# Designing a minibinder against a Triticinae replication factor A domain protein

The target is a replication factor A C-terminal domain-containing protein from Triticinae.

Target sequence: MLYNRKTLREITEIAYESEKQEKFYTAEATIKSIDTSDEWYYIGCGKCNKKLQKEGNHFYCPKCEKEPEKTCPRYKLKLEICDHTATTTCTMFETEAKKLIKQSARFLIDRDDCDIHEQAEKFQKICGQRLIFQFRLNDYNFKYGYQDYTVHRIFFMDSEEDSSVQHVNVEQNTTKGTKKSRTRNTCHVVH

Starting binder: MRNFEQELEVMRLMMEDYKAEGKPLPEGLDPSDSRFYEQLGIPDFPPDFSDEELERIRELYREYQ

This is the structural model for those sequences.
């Protein structure tokens, strides 16, 4: 996907030039980390997928206007990504996140009800992946300066190791900082 | 993210522009409804604010009504 291809720095520097309009840009970038300090999923209505409201020990669906018969957790992943020019953040929802994680949010939650380590391992495995992101930007980003970009689509690169790096260790920008590397965790799980 | 205050400030700037341009703010929707944010211009943003945060957004919205 080559439409409006930019570096991450170029995306952050796109000037507000015209009337409000939605624009799509693509960038090749590496996932540095997934922010789990907030919830990485929300509970949606099983019928309409709208985020449910909690009412005591029950849920309420504001679109169906009733207690849902089933609930469905759905991803809301906040990622830190980088290329050679910059590091920025983006948010990816269920449809694209499921492609990346290769499992639904429900599957991951049902297996890891009380085992946060398994969740961390799943997320750690996607850190270091290099892929093409298509972001949707609008006045929220251009005019008001909000720099967490909504991921519209992702495209996996065919894998002939196009960079000399394999795991995350090198991808985290060989530059400075041993960031805490504590251990390879270039995906810093921040809380 | 500690960024609730930044999100609130972005919303304030957006509402100021709506007022300056004579555009109507979202009507008939509460900030707990994700459609409130869609109509304001914040795409794909399911509400996940706390009750206290939602109340602060309601207060901000009332300032621009």
């Amino acid at each position: 996907m080559l439409y409006n291809r930019k570096t991450l720095r170029e995306i952050t520097e796109i000037a507000y030039e015209s009337e409000k309009q939605e624009k799509f840009y693509t960038a090749e970038a590496t996932i540095k980390s997934i922010d789990t300090s907030d919830e990485w999923y929300y509970i949606g209505c099983g019928k309409c997928n709208k985020k449910l409201q909690k009412e005591g020990n029950h849920f309420y669906c504001p679109k169906c206007e009733k207690e849902p018969e089933k609930t469905c957790p759905r991803y809301k992943l906040k990622l830190e990504i980088c290329d050679h020019t910059a590091t920025t953040t983006c948010t990816m929802f269920e449809t694209e996140a499921k492609k990346l994680i290769k499992q639904s949010a429900r599957f991951l939650i049902d297996r890891d009800d009380c085992d946060i380590h398994e969740q961390a391992e799943k997320f750690q495995k996607i850190c270091g992946q290099r892929l093409i992101f298509q972001f949707r930007l609008n006045d929220y980003n251009f005019k008001y300066g909000y720099q967490d970009y909504t991921v519209h689509r992702i495209f996996f690169m065919d894998s002939e190791e196009d960079s000399s790096v394999q795991h995350v260790n090198v991808e985290q920008n060989t530059t400075k900082g041993t960031k805490k590397s504590r251990t390879r965790n270039t995906c810093h799980v921040v809380h | 993210m500690r960024n609730f205050e930044q999100e609130l400030e972005v919303m304030r700037l957006m509402m100021e522009d709506y007022k300056a341009e004579g555009k109507p703010l979202p009507e008939g929707l509460d900030p707990s409804d994700s459609r409130f944010y869609e109509q304001l211009g914040i795409p794909d943003f399911p509400p996940d604010f706390s009750d206290e945060e939602l109340e602060r957004i309601r207060e901000l919205y009332r300032e621009y009504q």

None of these binders has been made or assayed, so every structure and binding effect is a computed prediction.

## The binder's loop around positions 43 to 48, and its N-terminus

The first variant combines binder edits P43Y and D48W, and the predicted outcome is a less stable complex. Both put large aromatics in a loop, replacing a rigid proline and a negative charge. Neither the starting design nor this variant has a reliable placement on the target, so contacts cannot explain the loss. The starting design remains the current lead.

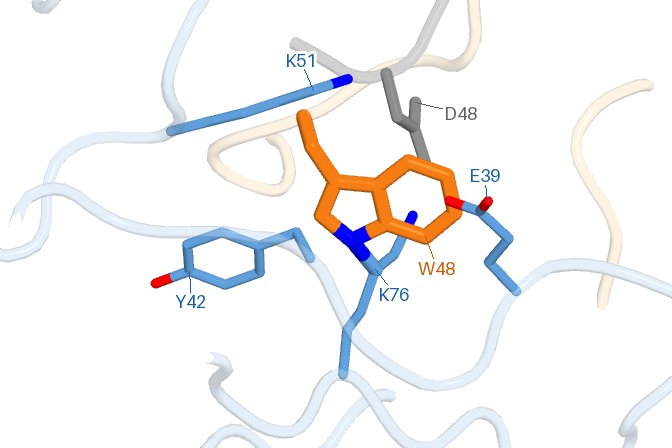
D48W, with the old side chain in gray, the new one in orange, and target E39, Y42, K51 and K76 in blue. Dashes in these pictures mark polar contacts in a single prediction; the text counts only contacts that most of the models share.

What D44P is expected to do to binding is leave it about as is. Proline removes a charge and restricts the same loop's backbone, but where the binder sits is still uncertain. The edit is not kept.

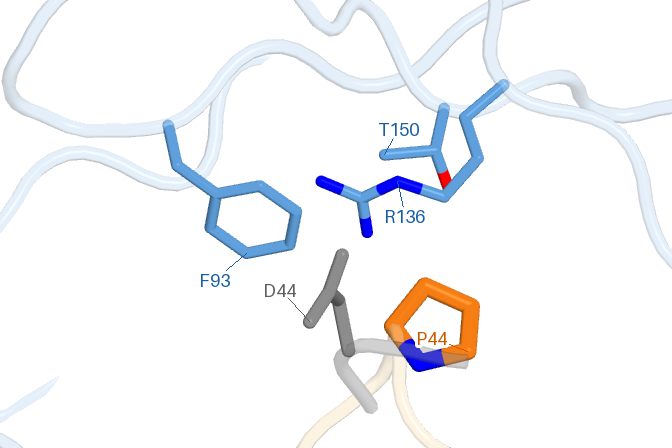
D44P, shown with target F93, R136 and T150.

The variant with M1Y and S34H is modelled as a worse binder than the current lead. It adds rings at the N-terminus and in helix 2, again with no dependable pose to interpret. Both edits are dropped.

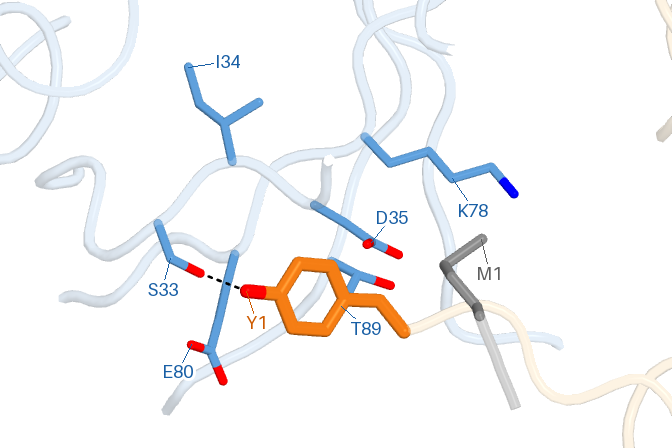
M1Y with target S33, I34, D35, K78, E80 and T89, the old binder overlaid on the new pose.

Following P46F, the target is predicted to be bound better than by the current lead. The binder now takes up a defined position, with loop residue F46 resting against target Y42, K51 and F93 and its backbone hydrogen-bonding to target K76. A phenyl ring suits aromatic neighbours and a lysine's hydrocarbon stem, and losing proline may also free the backbone to fit. P46F is carried forward.

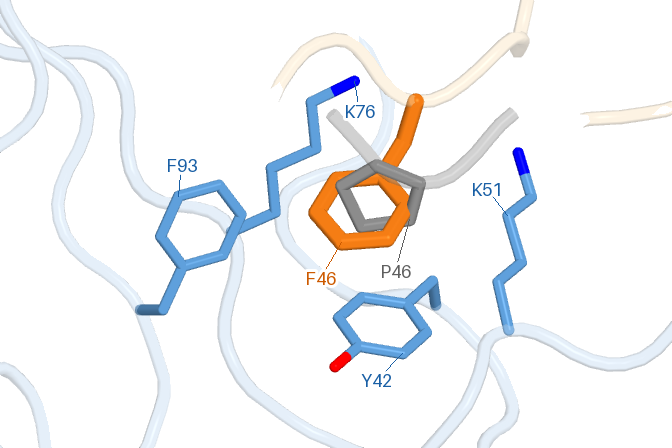
P46F among target Y42, K51, K76 and F93.

## Around target Y140, Y144 and Y146

The computed outcome of I42M is a more stable complex. Both side chains lie against target Y140, while new contacts appear elsewhere: binder M1 meets target T89, and binder F45 meets target Y146. Unbranched, flexible methionine may let the loop settle more comfortably. This becomes the current lead.

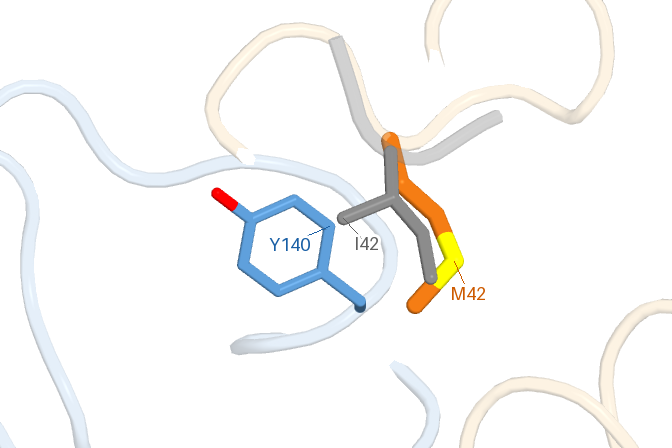
I42M beside target Y140.

What L13A and D33G together do to predicted binding is weaken it severely. In the current lead, L13 in helix 1 leans on target Y144, while loop residue D33 only grazes target Q53 and P62. The variant has no reliable pose at all. Losing leucine's hydrophobic cover of the tyrosine is a plausible cause, but glycine could also loosen the approach to helix 2, and the effects cannot be separated. Neither edit is kept.

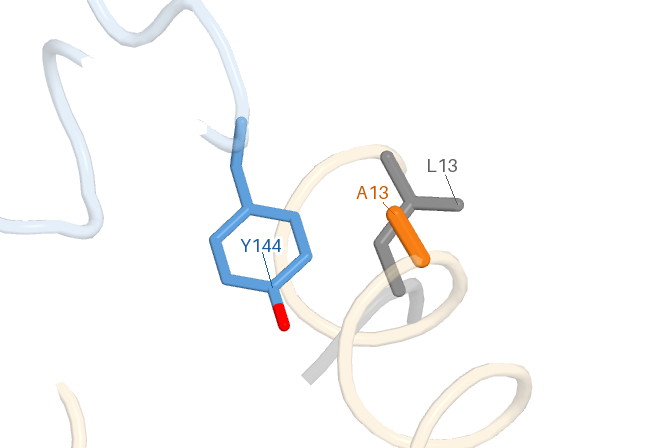
L13A beside target Y144.

The variant carrying M15L and F45N is predicted to be a better binder than the current lead. Position 15, in helix 1, makes no lasting target contact as either residue. In the loop, F45 simply rests on target Y146, whereas N45 hydrogen-bonds to target Y146, D148 and T150 and to the backbone of D148. It also sits against target T91 and bonds through its own backbone to target K78.

Binder P43 and F46 now contact target Y146, while binder E7 loses its packing and hydrogen bond there and binder M1 leaves target T89. Asparagine's small amide both donates and accepts hydrogen bonds, which probably suits this polar patch, although M15L may contribute too. Both edits are carried forward.

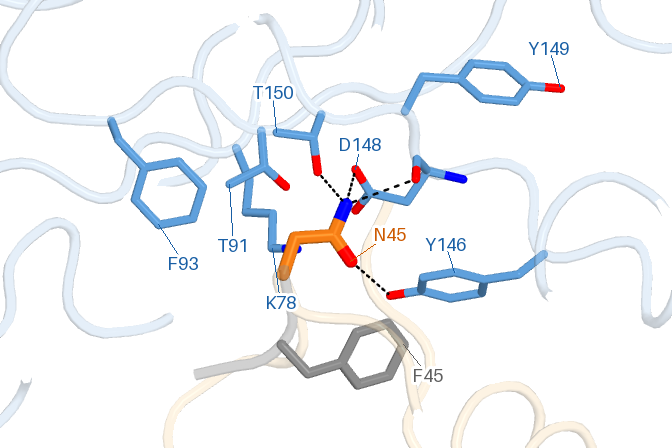
F45N with target K78, T91, F93, Y146, D148, Y149 and T150.

Following E7P and M42L, the target is expected to be bound more tightly. Before and after, binder position 7 only brushes target Y146, and position 42 only brushes target Y140. The differences lie elsewhere: binder Q6 settles against target Y146, binder D48 forms a salt bridge with target K76, and binder M1 leaves target D35 and E80. Proline might adjust the early part of helix 1, but neither edit can be credited alone. Both join the current lead.

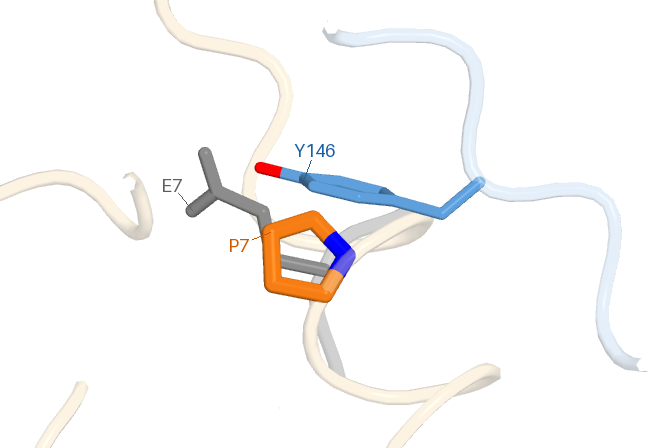
E7P beside target Y146.

## Helix 2 and the loops on either side

The predicted outcome of N45H is a destabilized complex. Histidine keeps the hydrogen bond to target T150 and lies against target K76, T91, F93 and D148, but gives up asparagine's bonds to Y146 and D148, including the one to the D148 backbone. Binder D44 also loses its links to target R136 and T150, and binder D33 leaves target Q53. The ring's extra packing apparently cannot replace the amide's hydrogen bonds, and N45 stays.

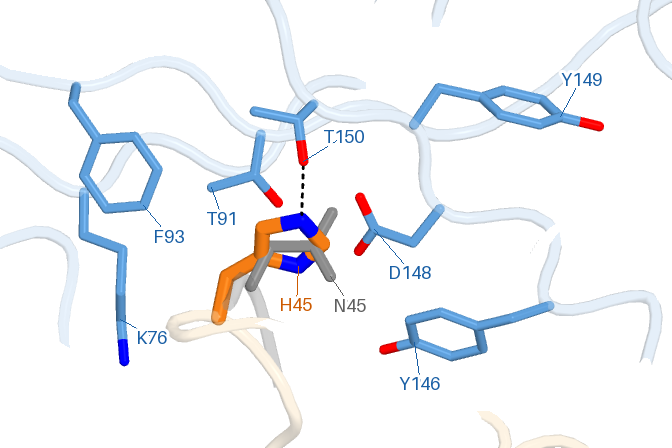
N45H with target K76, T91, F93, Y146, D148, Y149 and T150.

What D33S and R35K do to modelled binding is weaken it. Binder D33 touches target Q53, and R35 in helix 2 lies on target P62, but neither replacement holds a steady contact. Binder E38 picks up target P62, and the loop rearranges, gaining backbone hydrogen bonds but losing contacts through binder P43 and D44. Lysine preserves the charge, so arginine's broad, flat end may matter, though the serine could equally be responsible. Both edits are discarded.

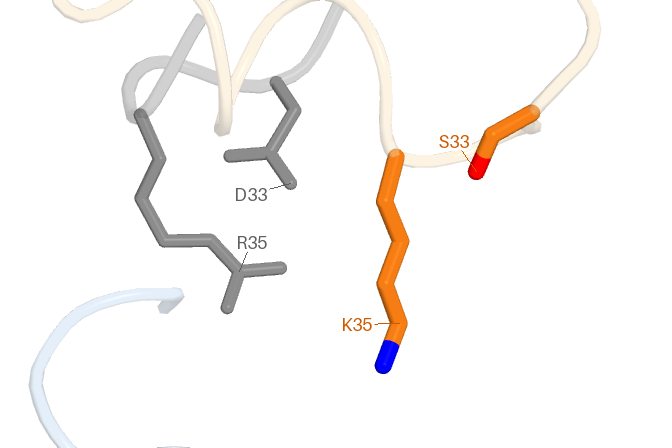
R35K and D33S, with the old binder overlaid on the new pose.

The variant with D33Y and F46D is predicted to be a far worse binder than the current lead. Beforehand, D33 contacts target Q53, and F46 lies on target Y146 with its backbone bonded to target K76. Afterwards the binder cannot be placed reliably. Putting a carboxylate where a hydrophobic ring sits is probably costly, although the bulky tyrosine at 33 may share the blame. The current lead stands.

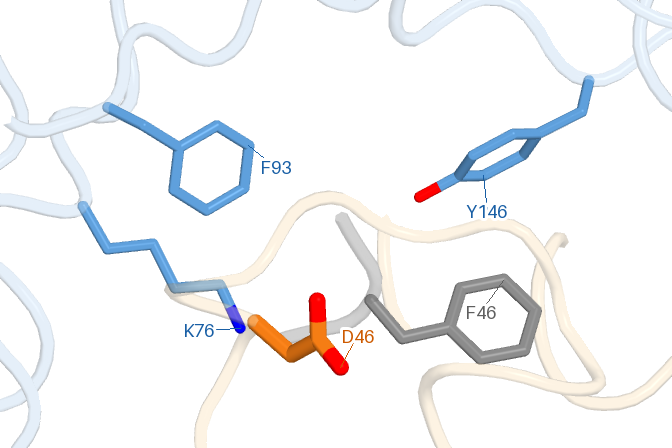
F46D with target K76, F93 and Y146, the variant overlaid on the earlier design's pose.

Following G41V and D44N, the target is expected to be bound less well. Where G41 only skims target Y140, V41 makes a backbone hydrogen bond to it. N44 trades aspartate's salt bridge with target R136 and hydrogen bond to T150 for contact with target F93 and a backbone bond to K76. Among other shifts, binder M14 gains target Y140, while binder R35 and P43 lose target P62 and Y146, respectively. Either the missing charge or the loss of glycine's flexibility could explain the result, and neither edit is kept.

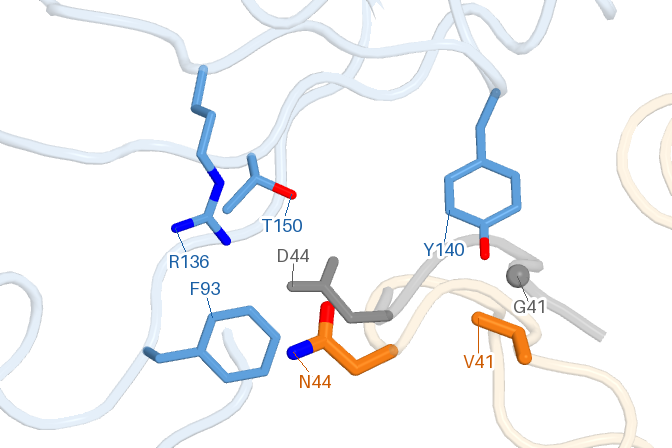
D44N and G41V with target F93, R136, Y140 and T150.

The computed outcome of E38Y is a stabilized complex. In helix 2, binder E38 forms a salt bridge with target K50, whereas tyrosine spreads across target K50, P62 and K63. A proline ring and lysine stems offer a good surface for an aromatic, plausibly worth more than an exposed ion pair.

Nearby, binder S34 gains a backbone hydrogen bond to target Q53, and binder R35 pairs with target E55. There are apparent costs: binder D33 approaches the like-charged E55, binder D44 loses target R136 and T150, and the N45 side chain loses its hydrogen bond to target Y146. E38Y is carried forward.

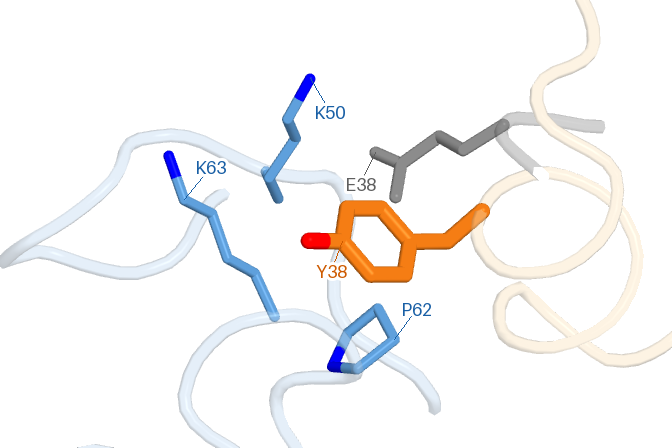
E38Y with target K50, P62 and K63.

## The residues facing target Y144 to T150

What F46Y does to predicted binding is weaken it sharply. The backbone bond to target K76 survives, but the ring no longer rests on target Y146. New salt bridges from binder D48 to target K51 and K76 do not compensate, nor does a hydrogen bond from binder S34 to target Q53. Tyrosine adds only a hydroxyl, so the site may lack room or a partner for that group. F46 stays.

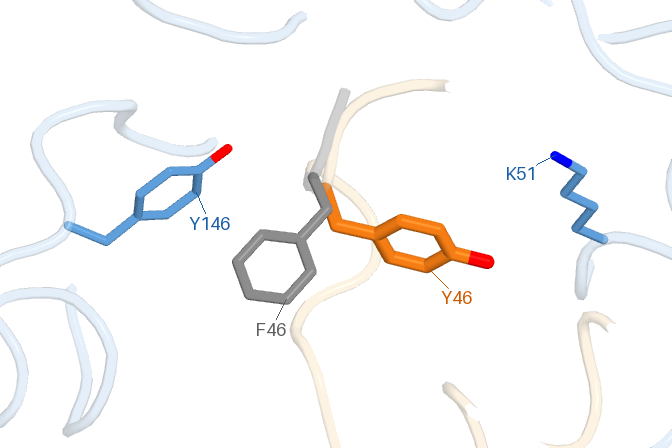
F46Y with target K51 and Y146.

The N45Y variant is modelled as a much worse binder than the current lead. Tyrosine contacts target F93 but loses asparagine's hydrogen bonds to target K78, Y146, D148 and T150. The backbone bonds from binder G41 to target Y140 and from binder F46 to target K76 also go, although binder D48 gains salt bridges. The large ring probably pushes the loop out of position, and the edit is dropped.

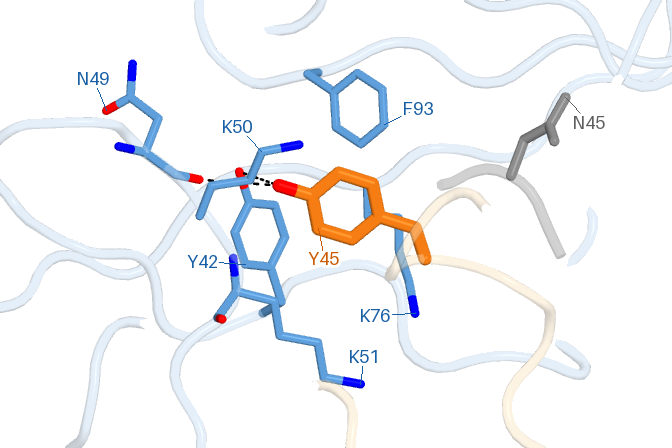
N45Y with target Y42, N49, K50, K51, K76 and F93, the old binder overlaid on the new pose.

Following L13F, the target is predicted to be bound about as well as by the current lead. Either side chain reaches from helix 1 to target Y144, suggesting that leucine already supplies the useful hydrophobic contact. L13 is retained.

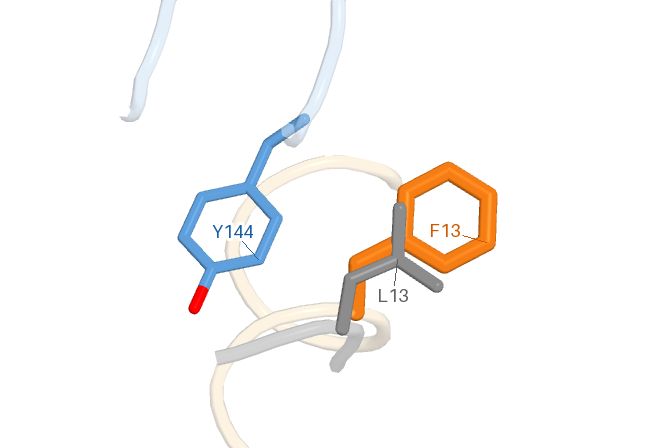
L13F beside target Y144.

## The interface as a whole

The best design overall carries E7P, M15L, E38Y, I42L (by way of methionine), F45N and P46F. It has a confidently modelled interface and is predicted to bind far better than the starting design.

Final binder: MRNFEQPLEVMRLMLEDYKAEGKPLPEGLDPSDSRFYYQLGLPDNFPDFSDEELERIRELYREYQ

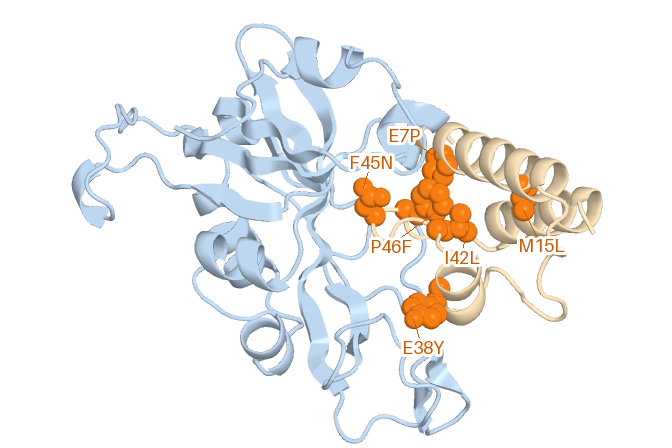
The final complex, with the target in pale blue, the binder in pale orange and side chains that differ from the start as orange spheres.

In the binder's loop, the predictions favor a small polar amide next to a nonpolar ring. N45 hydrogen-bonds to target D148 and T150, F46 lies on target Y146, and their backbones bond to target K78 and K76. Histidine or tyrosine at 45 and tyrosine at 46 are each disfavored alone, and aspartate at 46 fares badly as part of a pair.

On helix 2, they favor an aromatic at 38 over target K50, P62 and K63, supported by binder R35 against target E55, Y60 and P62. On helix 1, the largely hydrophobic face of P7, V10, L13 and M14 covers target Y140, Y144 and Y146. It is flanked by binder Q6, which bonds to the target backbone, and D17, which pairs with target K143. Leucine and phenylalanine serve about equally at 13.

The predictions also lean against shrinking binder L13 or replacing D33, R35, G41 and D44 in the docked design, though that evidence comes only from paired edits.